# Design review: a nanobody against phosphopantetheine-protein transferase

The target is phosphopantetheine-protein transferase from Eubacteriales.

Target sequence: MIKIYVEEFDLAEGENKHEREHQEGELLLRKGLKEDYGIEYGDGIPVPVLKGRHGKPQLKDYPHIYHNISHTEGLAACALGDVPVGIDVELIRPFSEKIIRKVMSDQEKEQYGKLKGEERTAFFFKIWTLKESYVKAAGWGITIPLTDFSFHLEPVGVTCSVPGVQVVQYCVKKRYILSICSFEQTEITISV

Starting nanobody, numbered sequentially rather than by an antibody scheme: QVQLQESGGGLVQAGGSLRLSCAASAATSRFLQYGWYRQAPGKERAAAAAASIDGYIYAADSVKGRFTISRDNAKNTVYLQMNSLKPEDTAVYYCAAQRQAGPGKVYWGQGTQVTVSS

Backbone model:
């Protein structure tokens, strides 16, 4: 079972963006630990984590509770579950096309090339967040090179050319793309 | 287990209208994405119209301006209003949905036949 917590937020004038995004992610992790597992940490006490070799934090006190946090300007998300999970969120914005050669398969590049304007930009972030969620879900595991497999975007749902890759994707307020990846066929609940 | 059931199909004259309905079984979770796919004789199943929970709308070029997708969250039901029907719209129409809570897969209905006569 995997539960997803999402929170929109506004930056106050003069507020540090990076610190606020980190704070919102921590709040979602605390909320999920309390609601799903009955685990509470005192106010002002950070949730203890161990940093992995790939930079993915793991809960120090609860090694069988998997989590992943992602944030972008104005949105934070946290995944919690009994199985490894990856989550990635992005604000749809201008981006450098140089990254495409490292991320997209030939099939995905072909689809990208047929699009223009806002649809083209949205397609990039749809693929990007799917690939990032996949990498995060794998954590310490072996991953297929990103250009060697494809996500197929449909008006309803997303499929992957690699068997056993479970993904869920949706847009928030037509501004954000959120992608979740797991390698287990398990229940995913999104608190929206 | 969620099951999707289509209704509202049938035979209609060209220029006519039909409204398809897709009801979810006893499951109560909302749909993240939902839509209607169709499979014409001798063709692959393709999306006709779809929507997301945040209000994004997709419509295939062949149906833009003629087909309208909507939903009723209280009834857990998705609708497709089809106007100005053409013989080329003849197909089996399938409801498809991805749920807010569930195993992350797309659920499919059994299909309903729409036949548009000249």
């Amino acid at each position: 079972m995997i539960k997803i917590y999402v929170e929109e937020f506004d930056l106050a004038e003069g507020e540090n963006k990076h610190e606020r995004e980190h704070q919102e992610g921590e709040l979602l992790l605390r909320k999920g630990l309390k609601e799903d597992y009955g685990i509470e940490y005192g106010d002002g006490i950070p949730v203890p984590v161990l940093k992995g070799r790939h930079g993915k934090p793991q809960l120090k006190d609860y090694p069988h509770i998997y989590h992943n946090i992602s944030h972008t300007e104005g949105l934070a998300a946290c995944a919690l579950g009994d199985v490894p999970v990856g989550i990635d969120v992005e604000l749809i914005r201008p981006f450098s096309e140089k990254i495409i050669r490292k991320v997209m398969s030939d099939q995905e590049k072909e689809q990208y090339g047929k699009l223009k304007g806002e649809e083209r930009t949205a397609f990039f972030f749809k693929i990007w967040t799917l690939k990032e969620s996949y990498v995060k879900a794998a954590g310490w595991g072996i991953t297929i090179p990103l250009t060697d497999f494809s996500f197929h975007l449909e008006p309803v749902g997303v499929t992957c050319s690699v068997p056993g890759v479970q993904v869920v994707q949706y847009c928030v307020k037509k501004r954000y793309i959120l992608s979740i990846c797991s390698f287990e066929q398990t229940e995913i609940t999104i608190s929206v | 287990q969620v099951q999707l059931q289509e209704s509202g199909g049938g035979l209609v004259q060209a220029g006519g209208s039909l409204r398809l309905s897709c009801a979810a079984s006893a499951a109560t979770s909302r749909f993240l994405q939902y839509g209607w796919y169709r499979q014409a004789p001798g063709k692959e199943r393709a999306a006709a119209a779809a929507a997301s929970i945040d209000g994004y709308i997709y419509a295939a070029d062949s149906v833009k301006g003629r087909f309208t997708i909507s939903r009723d969250n209280a009834k857990n039901t998705v609708y497709l209003q089809m106007n100005s029907l053409k013989p080329e719209d003849t197909a089996v129409y399938y409801c498809a949905a991805q749920r807010q809570a569930g195993p992350g897969k797309v659920y499919w209905g059994q299909g309903t036949q729409v036949t548009v006569s000249s």

All structures and outcomes here come from computed predictions of the interface, and none reflects a measured affinity.

## 1. Q100L

The first variant makes Q100L in CDR3, and the modelled interaction gets stronger. The binder's Gln100 rests against target Ile190 and hydrogen-bonds to its backbone, whereas leucine only grazes target Ile188, Thr189 and Ile190. These reduced contacts do not explain the gain. The variant becomes the parent sequence.

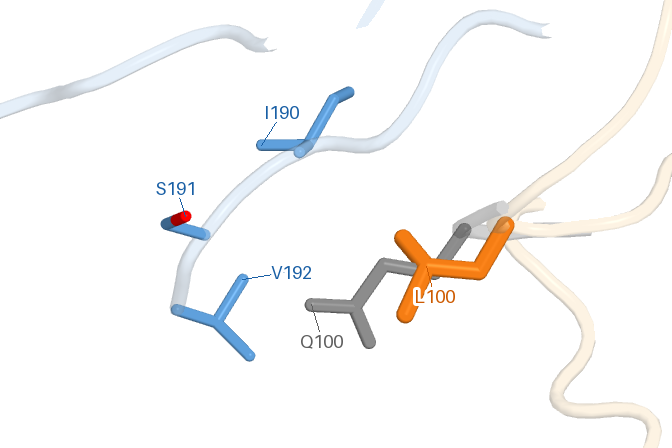
Q100L beside target Ile190, Ser191 and Val192, with the old side chain in gray, the new one in orange and target residues in blue. Dashes in these pictures mark polar contacts in a single prediction; the description keeps to bonds found in a majority of the models.

## 2. T28V, Y56H, L100Q and A101S

With T28V, Y56H, L100Q and A101S, the variant scores far above the parent sequence. The restored Gln100 recovers its bonds to target Ile190. Ser101 adds a hydroxyl that hydrogen-bonds to target Glu187 and Thr189, which alanine hardly reaches. Binder position 28 still has no steady partner, and position 56 still only brushes target Lys174.

Elsewhere, binder Asp54 settles against Lys174, and binder Gln33 switches its hydrogen bond from the backbone of target Gly157 to that of Gln169. The polar contacts in CDR3 plausibly help, but no edit is isolated. All four carry forward.

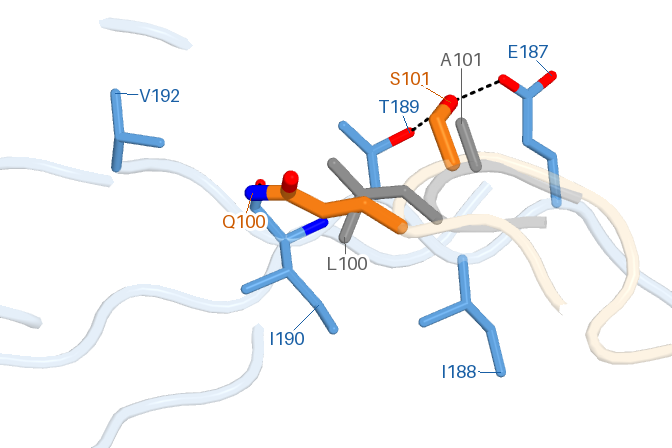
L100Q and A101S with target Glu187, Ile188, Thr189 and Ile190.

## 3. R99T, G102N and K105Q

The variant combining R99T, G102N and K105Q is predicted to bind better. Binder positions 99 and 105 have no lasting target contact before or after. Gly102 shares a backbone hydrogen bond with target Ile188, while Asn102 only skims target Gln166 and Gln185.

The binder also shifts. Its Arg30 gains a salt bridge to target Glu187, its Leu32 moves from target Tyr170 to Val168, and its Gln33 returns to target Gly157. The benefit may lie in this new arrangement, though it cannot be assigned to one edit. This variant becomes the parent sequence.

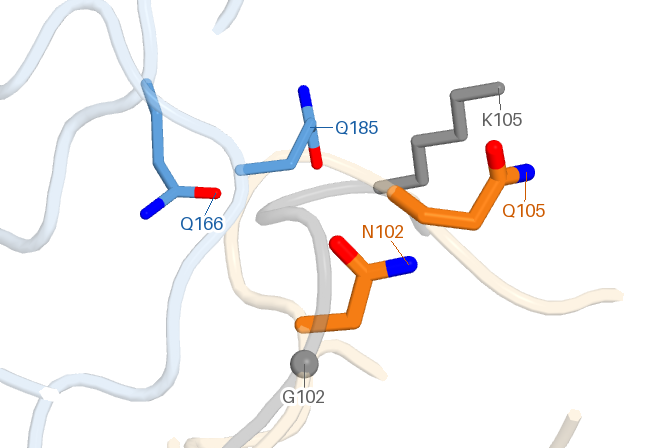
G102N and K105Q with target Gln166 and Gln185, the old binder superimposed on the new pose.

## 4. Y34L, N102Y and G104S

Together, Y34L, N102Y and G104S are predicted to be very damaging. Binder position 34 stays marginal to target Val156. Tyr102 now leans on target Glu187, and Ser104 lies against target Gln166 without the backbone hydrogen bond that glycine makes. The binder also loses the salt bridge from its Arg30 to Glu187. Tyrosine may crowd that charge pair, or the loop may need glycine's flexibility. The edits are dropped.

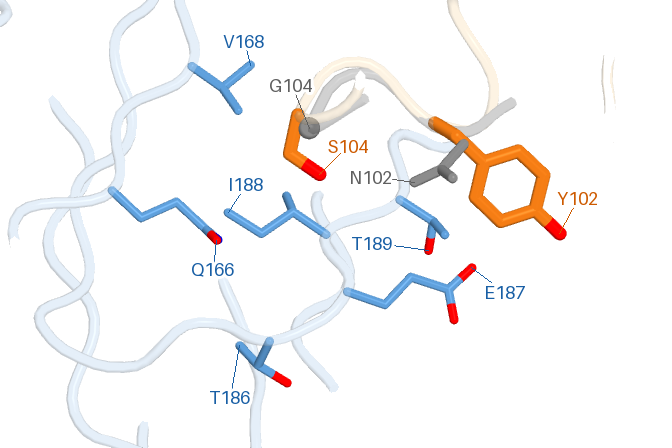
G104S and N102Y near target Gln166, Glu187 and Ile188, the old binder superimposed on the new pose.

## 5. L32Y, Y58M, A97Y and Q100Y

This variant carries L32Y, Y58M, A97Y and Q100Y and scores far below the parent sequence, which is retained. In the parent, Leu32 fits against target Val168 and Ile190, Tyr58 covers target Pro155, and Ala97 just reaches target Val156. Gln100 bonds to the target backbone at Ile188 and Ile190. The variant cannot be placed reliably, so crowding by three new aromatic rings is only a possible explanation.

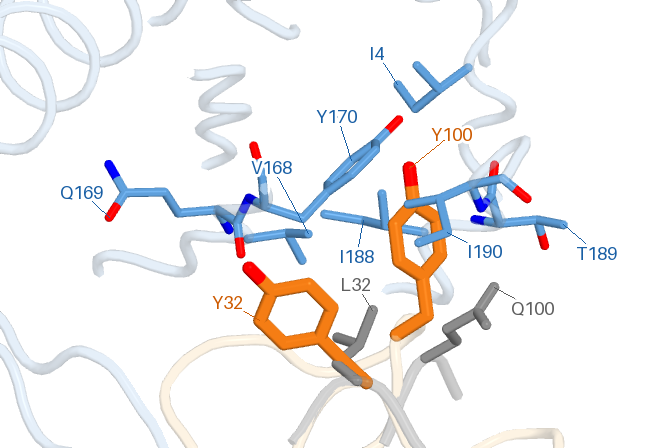
Q100Y and L32Y overlaid on the earlier pose, near target Val168, Tyr170, Ile188 and Ile190.

## 6. Q100V

With Q100V alone, the modelled interaction gets much weaker. Valine makes only glancing contacts where Gln100 bonds to the backbone of target Ile188 and Ile190, and the binder's Arg30 salt bridge disappears. Since leucine is advantageous here in variant 1 despite losing hydrogen bonds, polarity cannot be the whole explanation. Valine's branching near the backbone may suit the loop poorly, or the shifted pose may depend more on glutamine. Gln100 stays.

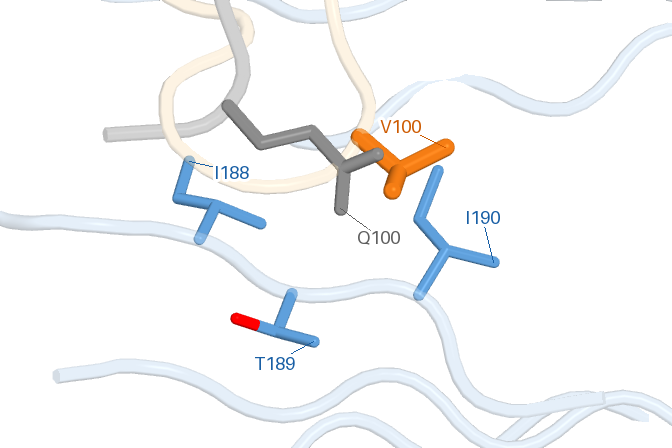
Q100V alongside target Ile188, Thr189 and Ile190.

## 7. Q98V

The single edit Q98V is predicted to be highly damaging and is discarded. Binder Gln98 lies over target Gly157 and hydrogen-bonds to the backbone of target Val167. Valine, shorter and nonpolar, meets target Val156 instead. Binder Leu32 and Ile53 both lose their packing against target Ile190, suggesting that glutamine's reach helps seat the other loops.

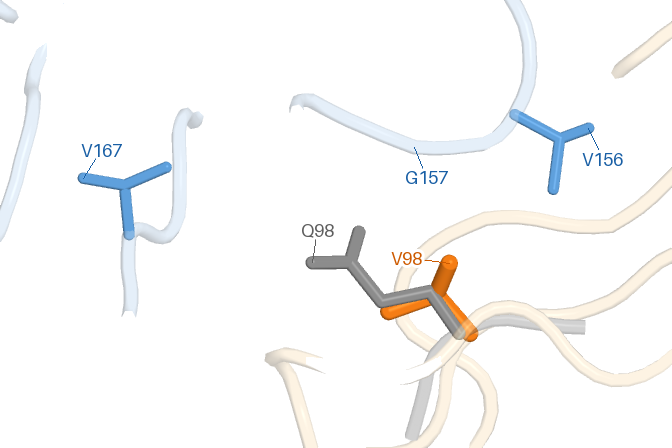
Q98V with target Val156, Gly157 and Val167.

## 8. D54Y, Q98Y and P103T

A variant with D54Y, Q98Y and P103T is predicted to bind far worse. In the parent sequence, Asp54 and Gln98 bond to the target backbone at Cys171 and Val167, respectively, and Pro103 nestles among target Gln166, Val168 and Ile188. No dependable complex emerges for the variant, so the cost of each replacement is unknown. None is kept.

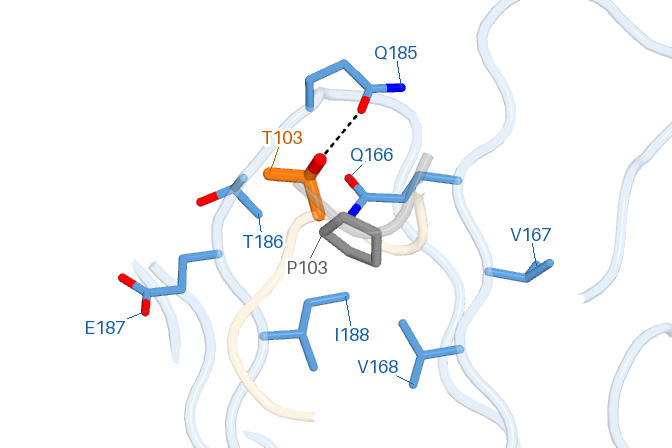
P103T among target Gln166, Val168, Gln185 and Ile188.

## 9. Q33L, I53L, A96Y and Q98V

The edits Q33L, I53L, A96Y and Q98V make the modelled interaction far weaker and are set aside. The parent's Gln33 and Ala96 both touch target Val156, Gln33 also bonds to the backbone of target Gly157, and Ile53 meets target Ile190 and Val192. The variant's position on the target is uncertain. Q98V is already very damaging alone in the predictions, so this result says little about the other edits.

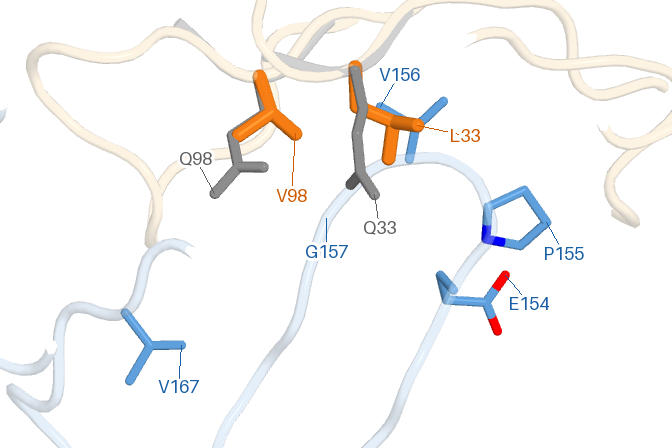
Q33L and Q98V overlaid on the earlier pose, with target Pro155, Val156, Gly157 and Val167.

## 10. D54P

D54P, in CDR2, scores far below the parent sequence. Binder Asp54 sits against target Cys171 and hydrogen-bonds to its backbone. Proline has neither a polar side chain nor a backbone NH, and it restricts loop geometry. Any of these could disrupt the contact, but there is no trustworthy pose to distinguish them. Asp54 is retained.

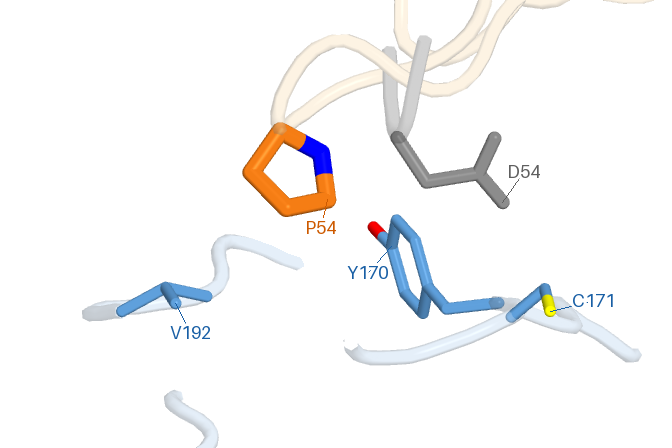
D54P next to target Tyr170, Cys171 and Val192.

## 11. I53N, S101P, P103S and V106T

The combination of I53N, S101P, P103S and V106T is predicted to be severely damaging. The parent's Ile53 and Pro103 supply nonpolar contacts, with target Ile190 and Val168 among their respective partners, while its Ser101 and Val106 touch the target only lightly. Making the packing residues polar and moving a proline within CDR3 could both hurt, though the variant's contacts cannot be modelled with confidence. The parent sequence stands.

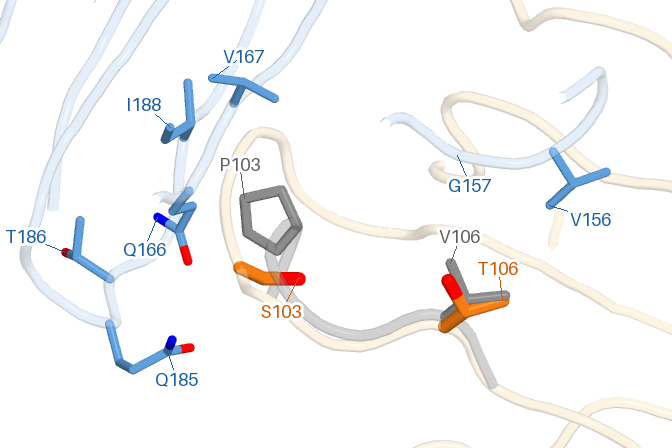
P103S and V106T overlaid on the earlier pose, near target Val156, Gly157, Gln166 and Ile188.

## 12. S101G

The S101G variant is predicted to bind much worse. In the current pose, binder Ser101 only brushes target Thr186 and Glu187, and glycine is similarly peripheral, so local contacts do not explain the drop. Farther away, binder Leu32 and Ile53 lose their hold on target Ile190. Glycine may loosen CDR3 enough to alter how the whole binder sits. Serine stays.

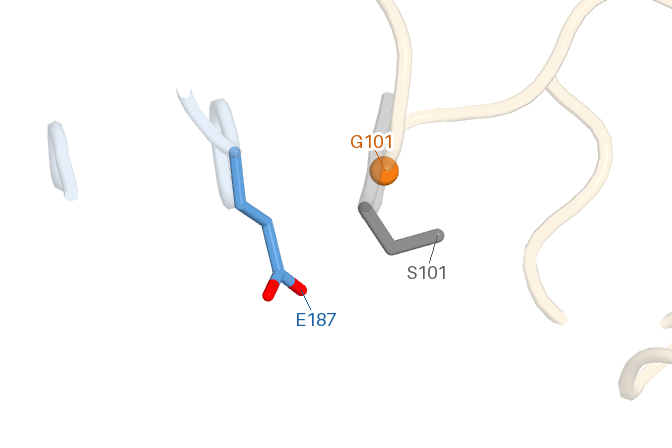
S101G beside target Glu187.

## 13. L32T

L32T, in CDR1, greatly weakens the modelled interaction and is not kept. Binder Leu32 spans target Val168 and Ile190, whereas the smaller, more polar threonine contacts target Tyr170. Binder Ile53 also loses its packing with target Ile190 and Val192. Leucine's length and nonpolar surface appear to suit this hydrophobic patch.

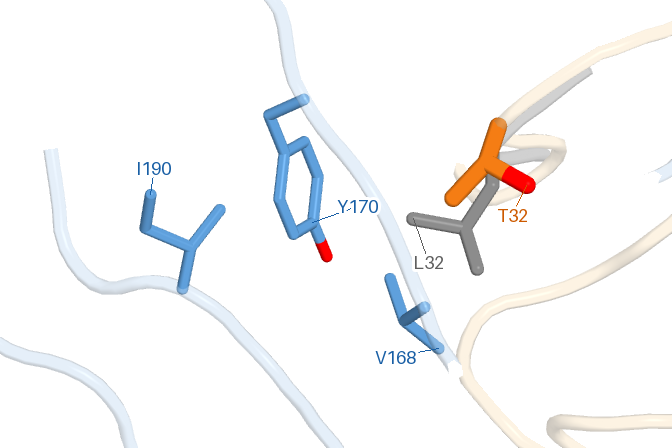
L32T with target Val168, Tyr170 and Ile190.

## 14. R30N, F31I, Q33N and P103S

With R30N, F31I, Q33N and P103S, the variant scores below the parent sequence. Binder Asn30 loses the salt bridge to target Glu187, and position 31 remains without a steady partner. The shorter Asn33 still touches target Val156 but no longer bonds to target Gly157. In a shifted pose, Ser103 contacts target Val168 and Ile190 and forms a backbone hydrogen bond with target Ile188. That may partly offset the losses, but none of the edits carries forward.

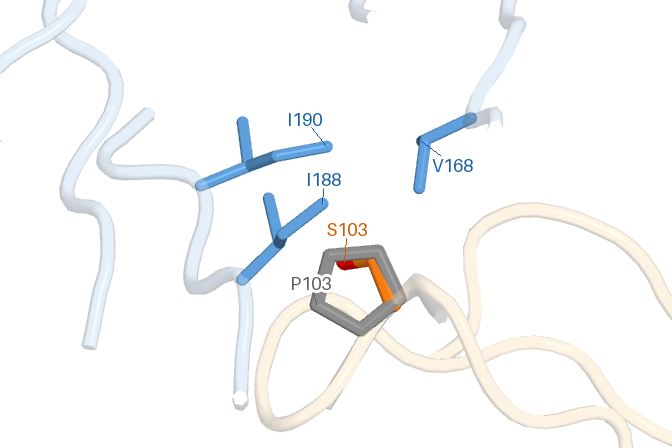
P103S with target Val168, Ile188 and Ile190, the old binder superimposed on the new pose.

## 15. A50F

A50F is predicted to be strongly damaging. Binder Ala50 lies against target Pro155, as do binder Ala47 and Tyr58. A phenyl ring probably cannot fit in that shared space, although the variant yields no reliable structure to confirm a clash. Alanine is kept.

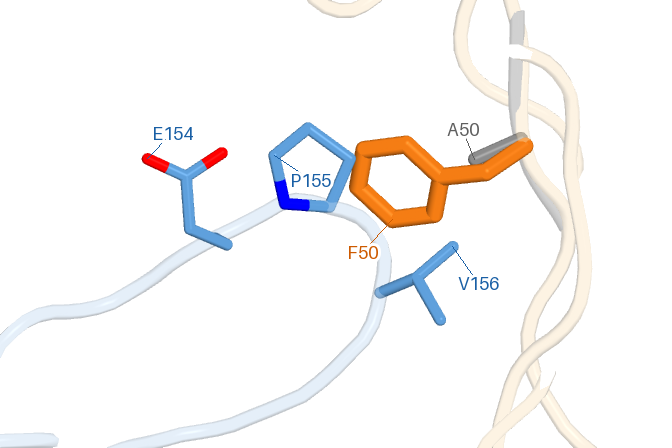
A50F overlaid on the earlier pose, with target Glu154, Pro155 and Val156.

## 16. P103H

After P103H, the nanobody is predicted to bind far worse. Histidine contacts target Gln185 in place of the Gln166, Val168 and Ile188 cluster that holds proline. Binder Ile53 loses its hydrophobic contacts, and binder Asp54 its hydrogen bond to target Cys171. The larger, polar ring seems a poor fit for proline's site, and the edit is dropped.

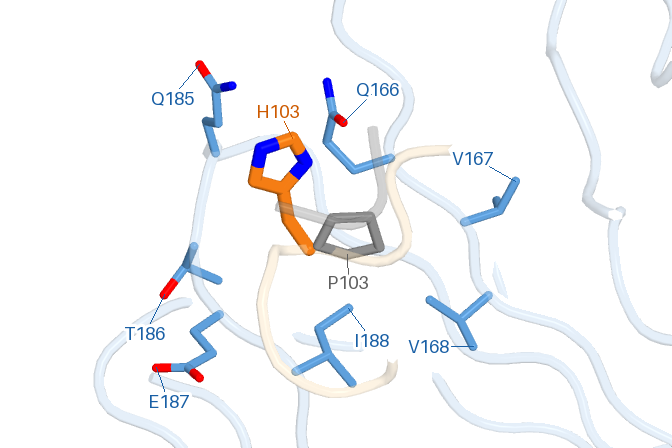
P103H among target Gln166, Val168, Gln185 and Ile188.

## What the target wants from a binder

Variant 3 is the best design overall. It scores far above the start, has a confidently predicted interface, and carries T28V, Y56H, R99T, A101S, G102N and K105Q.

Final sequence: QVQLQESGGGLVQAGGSLRLSCAASAAVSRFLQYGWYRQAPGKERAAAAAASIDGHIYAADSVKGRFTISRDNAKNTVYLQMNSLKPEDTAVYYCAAQTQSNPGQVYWGQGTQVTVSS

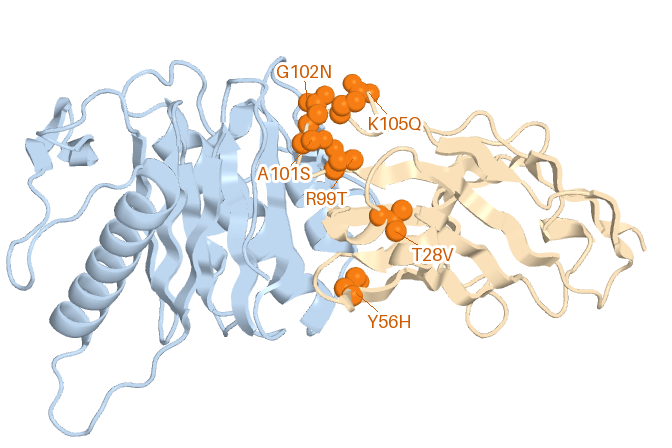
The final complex, with the target in pale blue, the binder in pale orange and side chains that differ from the start as orange spheres.

Around the target's Glu154 to Gly157 loop, the predictions favor a close fit. The binder offers small residues at Ala47, Ala50 and Ala96, aromatic rings at Tyr37 and Tyr58, and hydrogen bonds from Gln33 and Tyr37. Of these, only Ala50 is tested alone.

At the target's hydrophobic Val168, Ile188, Ile190 and Val192, they favor aliphatic binder residues at Leu32 and Ile53 and a compact one at Pro103. Exposed target backbone is met by the binder's polar Asp54, Gln98 and Gln100, and target Glu187 by the positive Arg30.

The predictions argue against bulk at binder positions 50 and 103, threonine at 32, valine at 98 or 100, proline at 54 and glycine at 101. They favor preserving the main contacts and exploring the positions around them, where the retained edits lie, while checking that each edit leaves the other loops seated.